# Replacements in a nanobody against a stress responsive A/B barrel domain protein

The target was a stress responsive A/B barrel domain protein from Pseudomonadota.

Target sequence: MIEHCVFIRFQDDVVPEKCLQLVQAFEDLQGQMDGLVSISAGHNTPFEAKSHGFEYGFIARFTSNKALLAYQADPRHQVLGAALVAHAQGGLDGIFVFDLAHS

Starting nanobody, numbered sequentially: QVQLQESGGGLVQAGGSLRLSCAVSGITASERSMYWYRQAPGKQRELVAIIIRSGATYYADSAKGRFTISRDNTKNTVYLQMDNLKPEDTAVYYCNAYRDGQHYWGQGTQVTVSS

Structure prediction before any mutation:
Amino acid sequence: MIEHCVFIRFQDDVVPEKCLQLVQAFEDLQGQMDGLVSISAGHNTPFEAKSHGFEYGFIARFTSNKALLAYQADPRHQVLGAALVAHAQGGLDGIFVFDLAHS
Amino acid sequence: QVQLQESGGGLVQAGGSLRLSCAVSGITASERSMYWYRQAPGKQRELVAIIIRSGATYYADSAKGRFTISRDNTKNTVYLQMDNLKPEDTAVYYCNAYRDGQHYWGQGTQVTVSS
């Protein structure tokens, strides 16, 4: 199992409703790809104030590395990902990715 | 039975506009993402536009600023408004949905843009 964690530091002028819309768009990919178990999108609950500006994101769960790579190459993902980059602070610099492998 | 039927293609001069329609039956278009793809002769089918369940829309770079995907929930119909058409937009345009592990495609509608 791989938890593909994607968190975004959005540009200051992107309103909260748009930030949430952009990450929630990825939830519509659920059920559309082999090996994609689930996608959950949302915002940080800032109990510890340690998010470093990454206040929105999603977690996509995959059965394998192969499934994650196929997701990354899918044009539907690529179009949605380009929209994230366009609204992220500093483009790719505003996107944090962490891939957690576990059993 | 899921069926998708495209219409509205044709011959148009460069700079012109066309509106494509996709009549959807057997599924509800507002309950899932709907897609427009196109395929030029000798090329791979490419994604053009996405409309998700919420109604938000997303576009491939080749379509941004010129094409608009929309949905009429009362008619269960998806549209592609194509403006400022160019010869490189010449292709068969396909409506697409994904349900229960399967892609569903229409038969396609030909768009031909003359210079």

All structures and effects were computed, and none was measured by experiment.

## Trial 1: I52T

Binder Ile52, in CDR2, lay against Ala25 and Asp28 on a target helix. The predicted direction for binding with I52T was upward, and the replacement was kept. Thr52 touched only Ala25, while binder Ser33 now packed against Asp28 and Tyr58 reached target Leu22. A smaller, more polar residue may have let its neighbours settle closer.

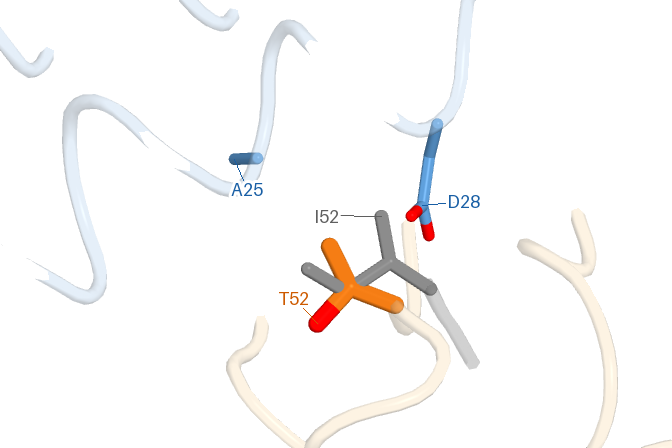
I52T with target Ala25 and Asp28, showing the old side chain in gray, the new in orange and the target in blue. Each close-up shows one of several predicted models, with close polar atoms joined by dashes; the text counts only contacts that most of the models share.

## Trial 2: S33N/Y98F

Binder Ser33 (CDR1) hydrogen-bonded to target Asp28, and Tyr98 (CDR3) rested on the target loop at Gly31 and Gln32. For this variant, predicted affinity declined sharply. No reliable complex emerged, and this trial alone could not separate the replacements.

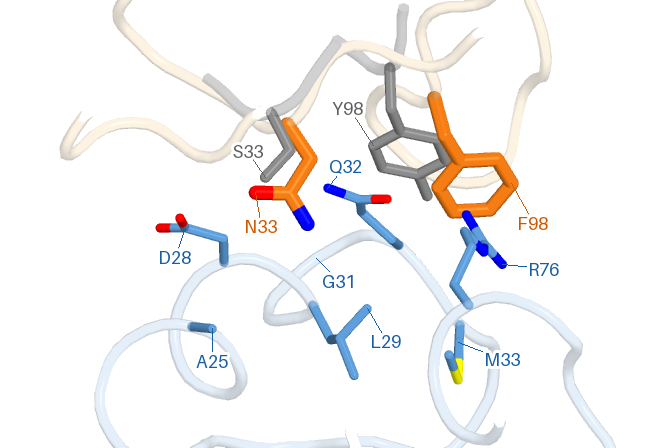
S33N/Y98F with target residues including Asp28, Gly31 and Gln32.

## Trial 3: G101T

Binder Gly101, in CDR3, grazed target Gly31. G101T looked like no real change in the predictions and was not kept. Thr101 formed a main-chain hydrogen bond with Gly31, evidently without net benefit.

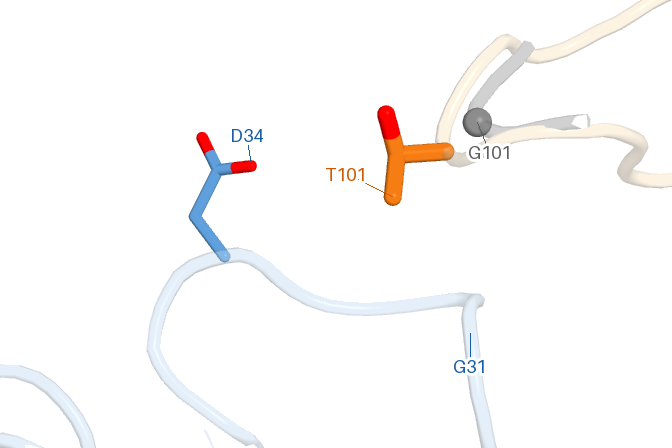
G101T with target Gly31 and Asp34.

## Trial 4: S33A/Y58F/G101S

Binder Ser33 bonded to target Asp28, Gly101 grazed Gly31, and Tyr58 (CDR2) covered Leu22, Ala25, Leu80 and Ala83. With these replacements, predicted binding improved, and all were carried forward. Ala33 touched Asp28 without the hydrogen bond, Ser101 still only brushed Gly31, and Phe58 retained the tyrosine's partners. Losing a hydroxyl may suit that nonpolar patch, but no replacement was isolated.

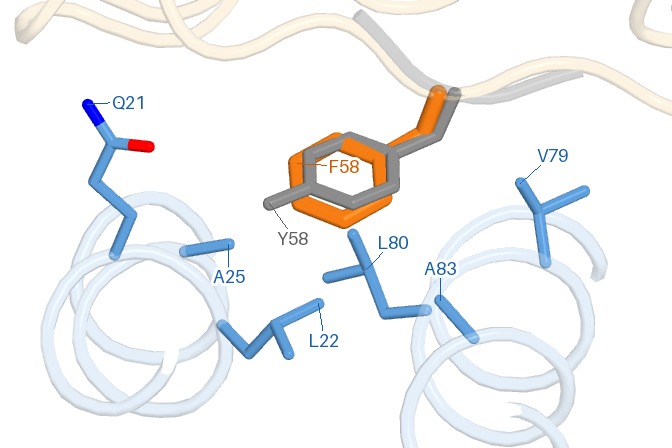
Y58F with target residues including Leu22, Ala25, Leu80 and Ala83.

## Trial 5: T28I

Binder Thr28, in CDR1, had no persistent target contact. Relative to the best design so far, T28I neither raised nor lowered predicted affinity appreciably, and it was dropped. Ile28 also stayed clear of the target, which probably explains the indifference.

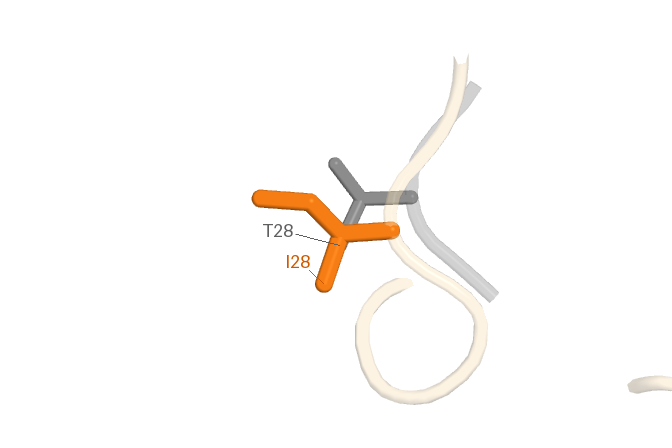
T28I, with no target residue near enough to draw.

## Trial 6: Y98F

Binder Tyr98 lay on target Gly31 and Gln32 and now hydrogen-bonded to the Gln32 backbone. Set against the best design so far, Y98F was about equal in predicted binding, and tyrosine stayed. Phe98 kept the packing without the bond, suggesting that the ring mattered more than the hydroxyl. This also implicated S33N in trial 2, although the background differed.

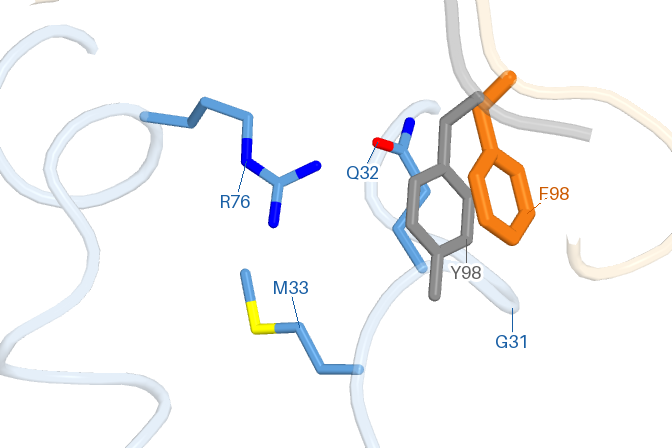
Y98F with target Gly31, Gln32, Met33 and Arg76.

## Trial 7: Y35R/T52V/Y98R

Binder Tyr35 (CDR1) hydrogen-bonded to target Gln32 and leaned on Arg76, Thr52 touched Ala25, and Tyr98 held the Gly31–Gln32 loop. The predicted direction for binding was steeply downward. The variant had no dependable docking position. Exchanging aromatic rings for positive charges near Arg76 may have been responsible, though T52V could have contributed.

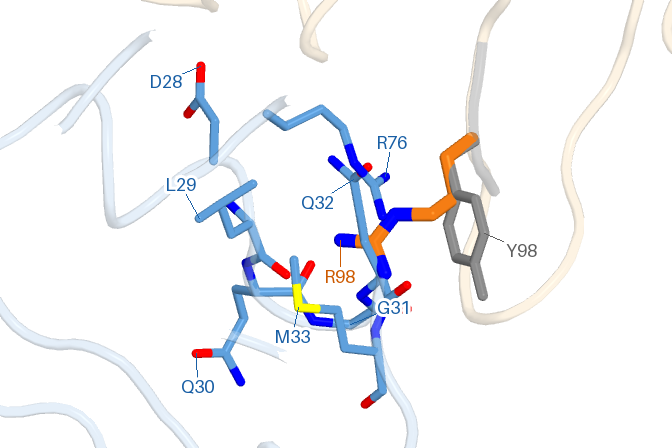
Y98R, superposed on the earlier design's pose, with target residues including Gly31, Gln32 and Arg76.

## Trial 8: A56L

Binder Ala56, in CDR2, sat against target Gln21. For the A56L variant, computed affinity declined. Leu56 additionally reached Leu22, and binder Ile50, Arg53 and Ser54 gained contacts with target Arg76, Glu27 and Gln21, respectively. These added contacts did not explain the decline.

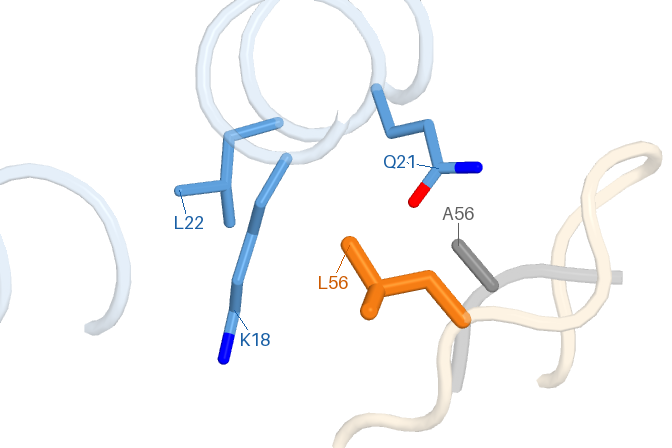
A56L with target Lys18, Gln21 and Leu22.

## Trial 9: Y35S/F58W

Binder Tyr35 spanned target Gln32 and Arg76, and Phe58 covered the nonpolar patch around Leu80. This variant looked like a large step backward in the predictions. Its placement on the target was uncertain. Serine may have left a gap, or tryptophan may have been too bulky.

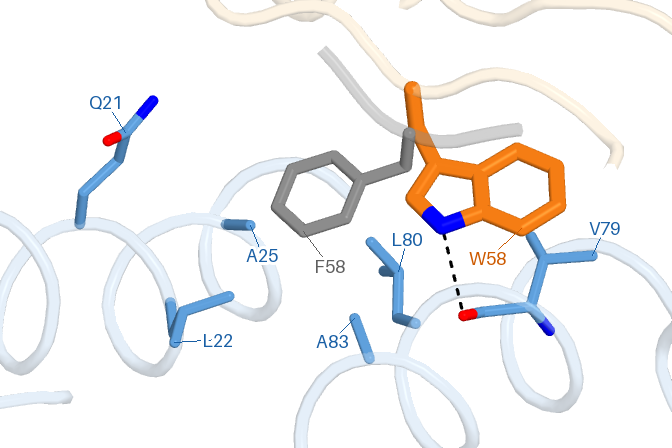
F58W with target residues including Leu22, Ala25, Leu80 and Ala83.

## Trial 10: R53N

Binder Arg53, in CDR2, engaged target Asp28 through a salt bridge, packing and a backbone hydrogen bond. With R53N, predicted binding suffered. Asn53 kept the backbone bond and added a side-chain hydrogen bond to Asp28, while binder Ile50 reached Arg76. Neutral asparagine apparently could not replace the charge pairing and packing.

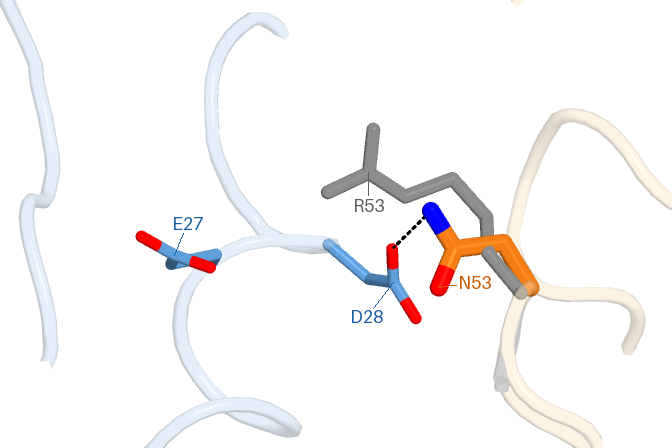
R53N with target Glu27 and Asp28.

## Trial 11: T52N/A56S

Binder Thr52 and Ala56 rested on target Ala25 and Gln21, respectively. Relative to the best design so far, predicted affinity was greatly lowered. Asn52 touched Asp28 instead of Ala25, Ser56 scarcely reached Gln21, and binder Phe58 lost Leu22. Together, the replacements seemed to loosen CDR2 from this helix.

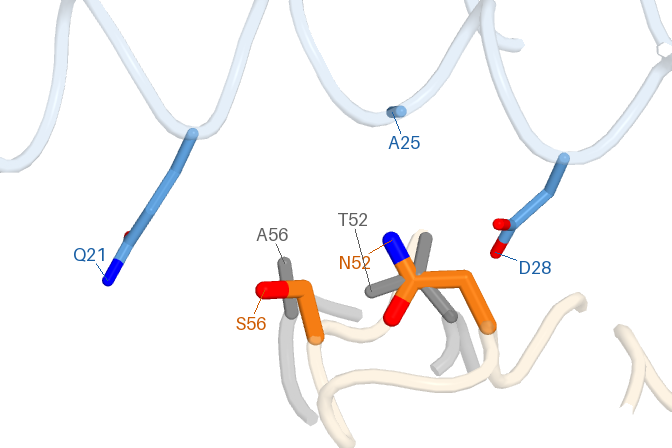
T52N/A56S with target Gln21, Ala25 and Asp28.

## Trial 12: F58D

Binder Phe58 packed against target Leu22, Ala25, Leu80 and Ala83. Set against the best design so far, F58D proved far inferior in predicted binding. The nanobody docked differently, with Asp58 forming a salt bridge to target Lys18. Burying a carboxylate on the nonpolar patch was probably too costly.

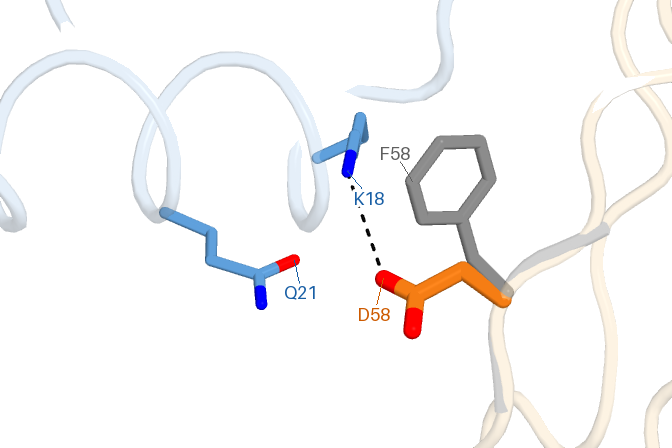
F58D, with the designs superposed, and target Lys18 and Gln21.

## Trial 13: Y35G/Y98R/S101A

Binder Tyr35 contacted target Gln32 and Arg76, Tyr98 lay on Gly31 and Gln32, and Ser101 brushed Gly31. Predicted binding moved strongly downward. No trustworthy complex was obtained. As in trial 7, both tyrosines were removed, suggesting that at least one was needed.

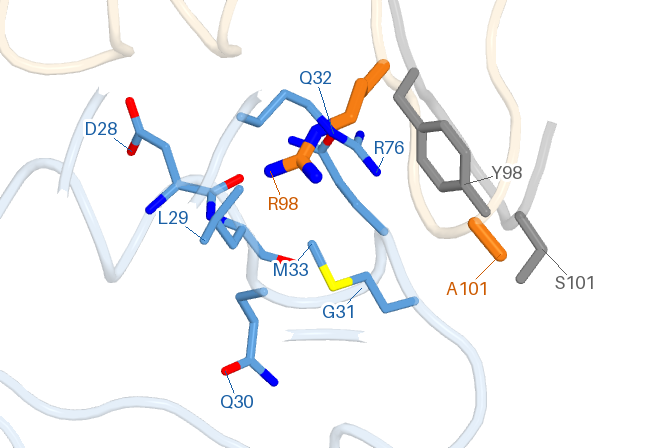
Y98R/S101A, superposed on the earlier design's pose, with target residues including Gly31, Gln32 and Arg76.

## Trial 14: R53L/Y59D/S101N

Binder Arg53 paired with target Asp28, while Tyr59 (CDR2) and Ser101 lightly touched Val79 and Gly31, respectively. For this variant, modelled affinity declined. Leu53 retained only the backbone bond, Asp59 and Asn101 remained marginal, and binder Tyr98 lost Gly31. Given trial 10, the missing salt bridge was a plausible contributor.

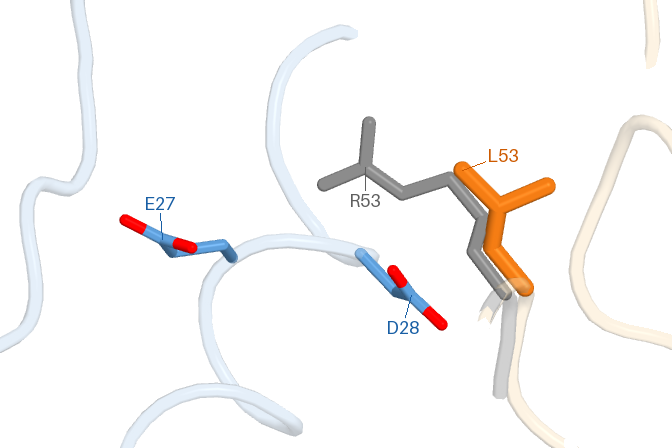
R53L with target Glu27 and Asp28.

## Trial 15: Q102V/H103K

In CDR3, binder Gln102 had no lasting target contact, and His103 grazed target Arg76. The pair looked like an improvement in the predictions and was kept. Neither new residue steadily touched the target. However, binder Tyr35 now packed against Gln32, Ser101 bonded to the Gly31 backbone, and Tyr98 left Gly31 and hydrogen-bonded to Arg76. The effect was probably indirect, through the positioning of CDR3.

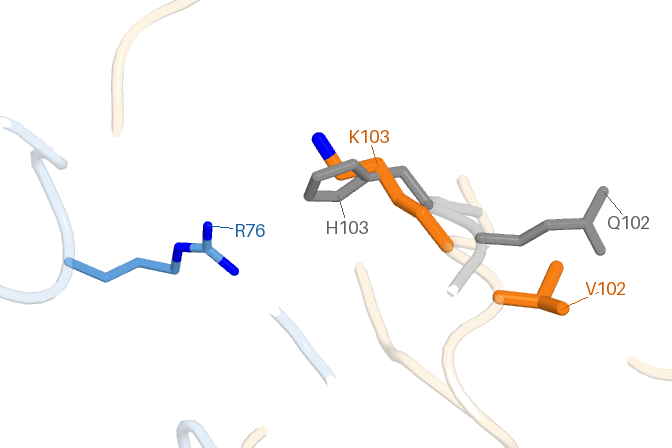
Q102V/H103K with target Arg76.

## Trial 16: Y98S/S101Q

Binder Tyr98 lay on target Gln32 and bonded to Arg76, while Ser101 bonded to the Gly31 backbone. With these replacements, predicted binding suffered. Ser98 hydrogen-bonded to Gln32, and Gln101 packed against Gly31 with a main-chain bond. However, binder Tyr35 lost Gln32, and Lys103 approached the like-charged Arg76. The Tyr98 ring may have organised this region, although the replacements were not separated.

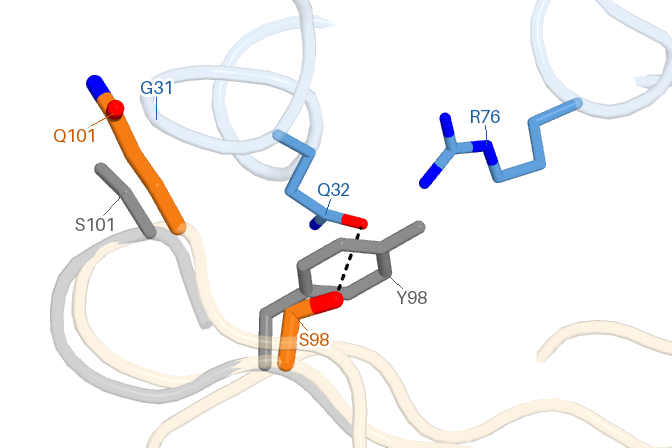
Y98S/S101Q with target Gly31, Gln32 and Arg76.

## Final design and target preferences

The best design came from trial 15 and carried S33A/I52T/Y58F/G101S/Q102V/H103K. Its interface was modelled with confidence, and its predicted binding was far better than that of the starting nanobody.

Final sequence: QVQLQESGGGLVQAGGSLRLSCAVSGITASERAMYWYRQAPGKQRELVAIITRSGATFYADSAKGRFTISRDNTKNTVYLQMDNLKPEDTAVYYCNAYRDSVKYWGQGTQVTVSS

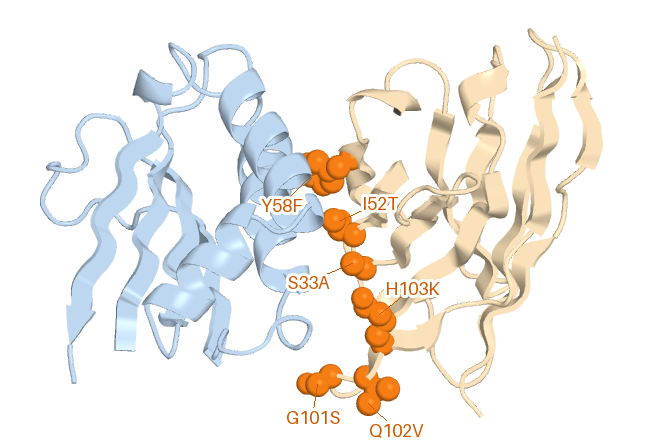
The final complex, with the target pale blue, the binder pale orange and the changed side chains as orange spheres.

The predictions favored nonpolar cover for the target's helices. Binder Phe58 lay over Leu22, Ala25, Leu80 and Ala83. Ile50 and framework Leu47, neither of which was varied, covered Val79 and its neighbours. Compact residues were favored along the Gln21–Asp28 helix, with alanine at binder positions 33 and 56 and threonine at 52. Target Glu27 and Asp28 were best matched by Arg53, which formed salt bridges with both in the final model.

Around target Gln32 and Arg76, the predictions favored aromatic residues at binder positions 35 and 98, although Tyr35 was never replaced alone. Ser101 bonded to the Gly31 backbone, and Val102 and Lys103 together appeared to help indirectly.

The predictions argued against aspartate at binder position 58, a neutral residue at 53, leucine at 56 and, less directly, asparagine at 33 or 52 and removal of the rings at 35 and 98. Extra contacts alone did not ensure better predicted binding.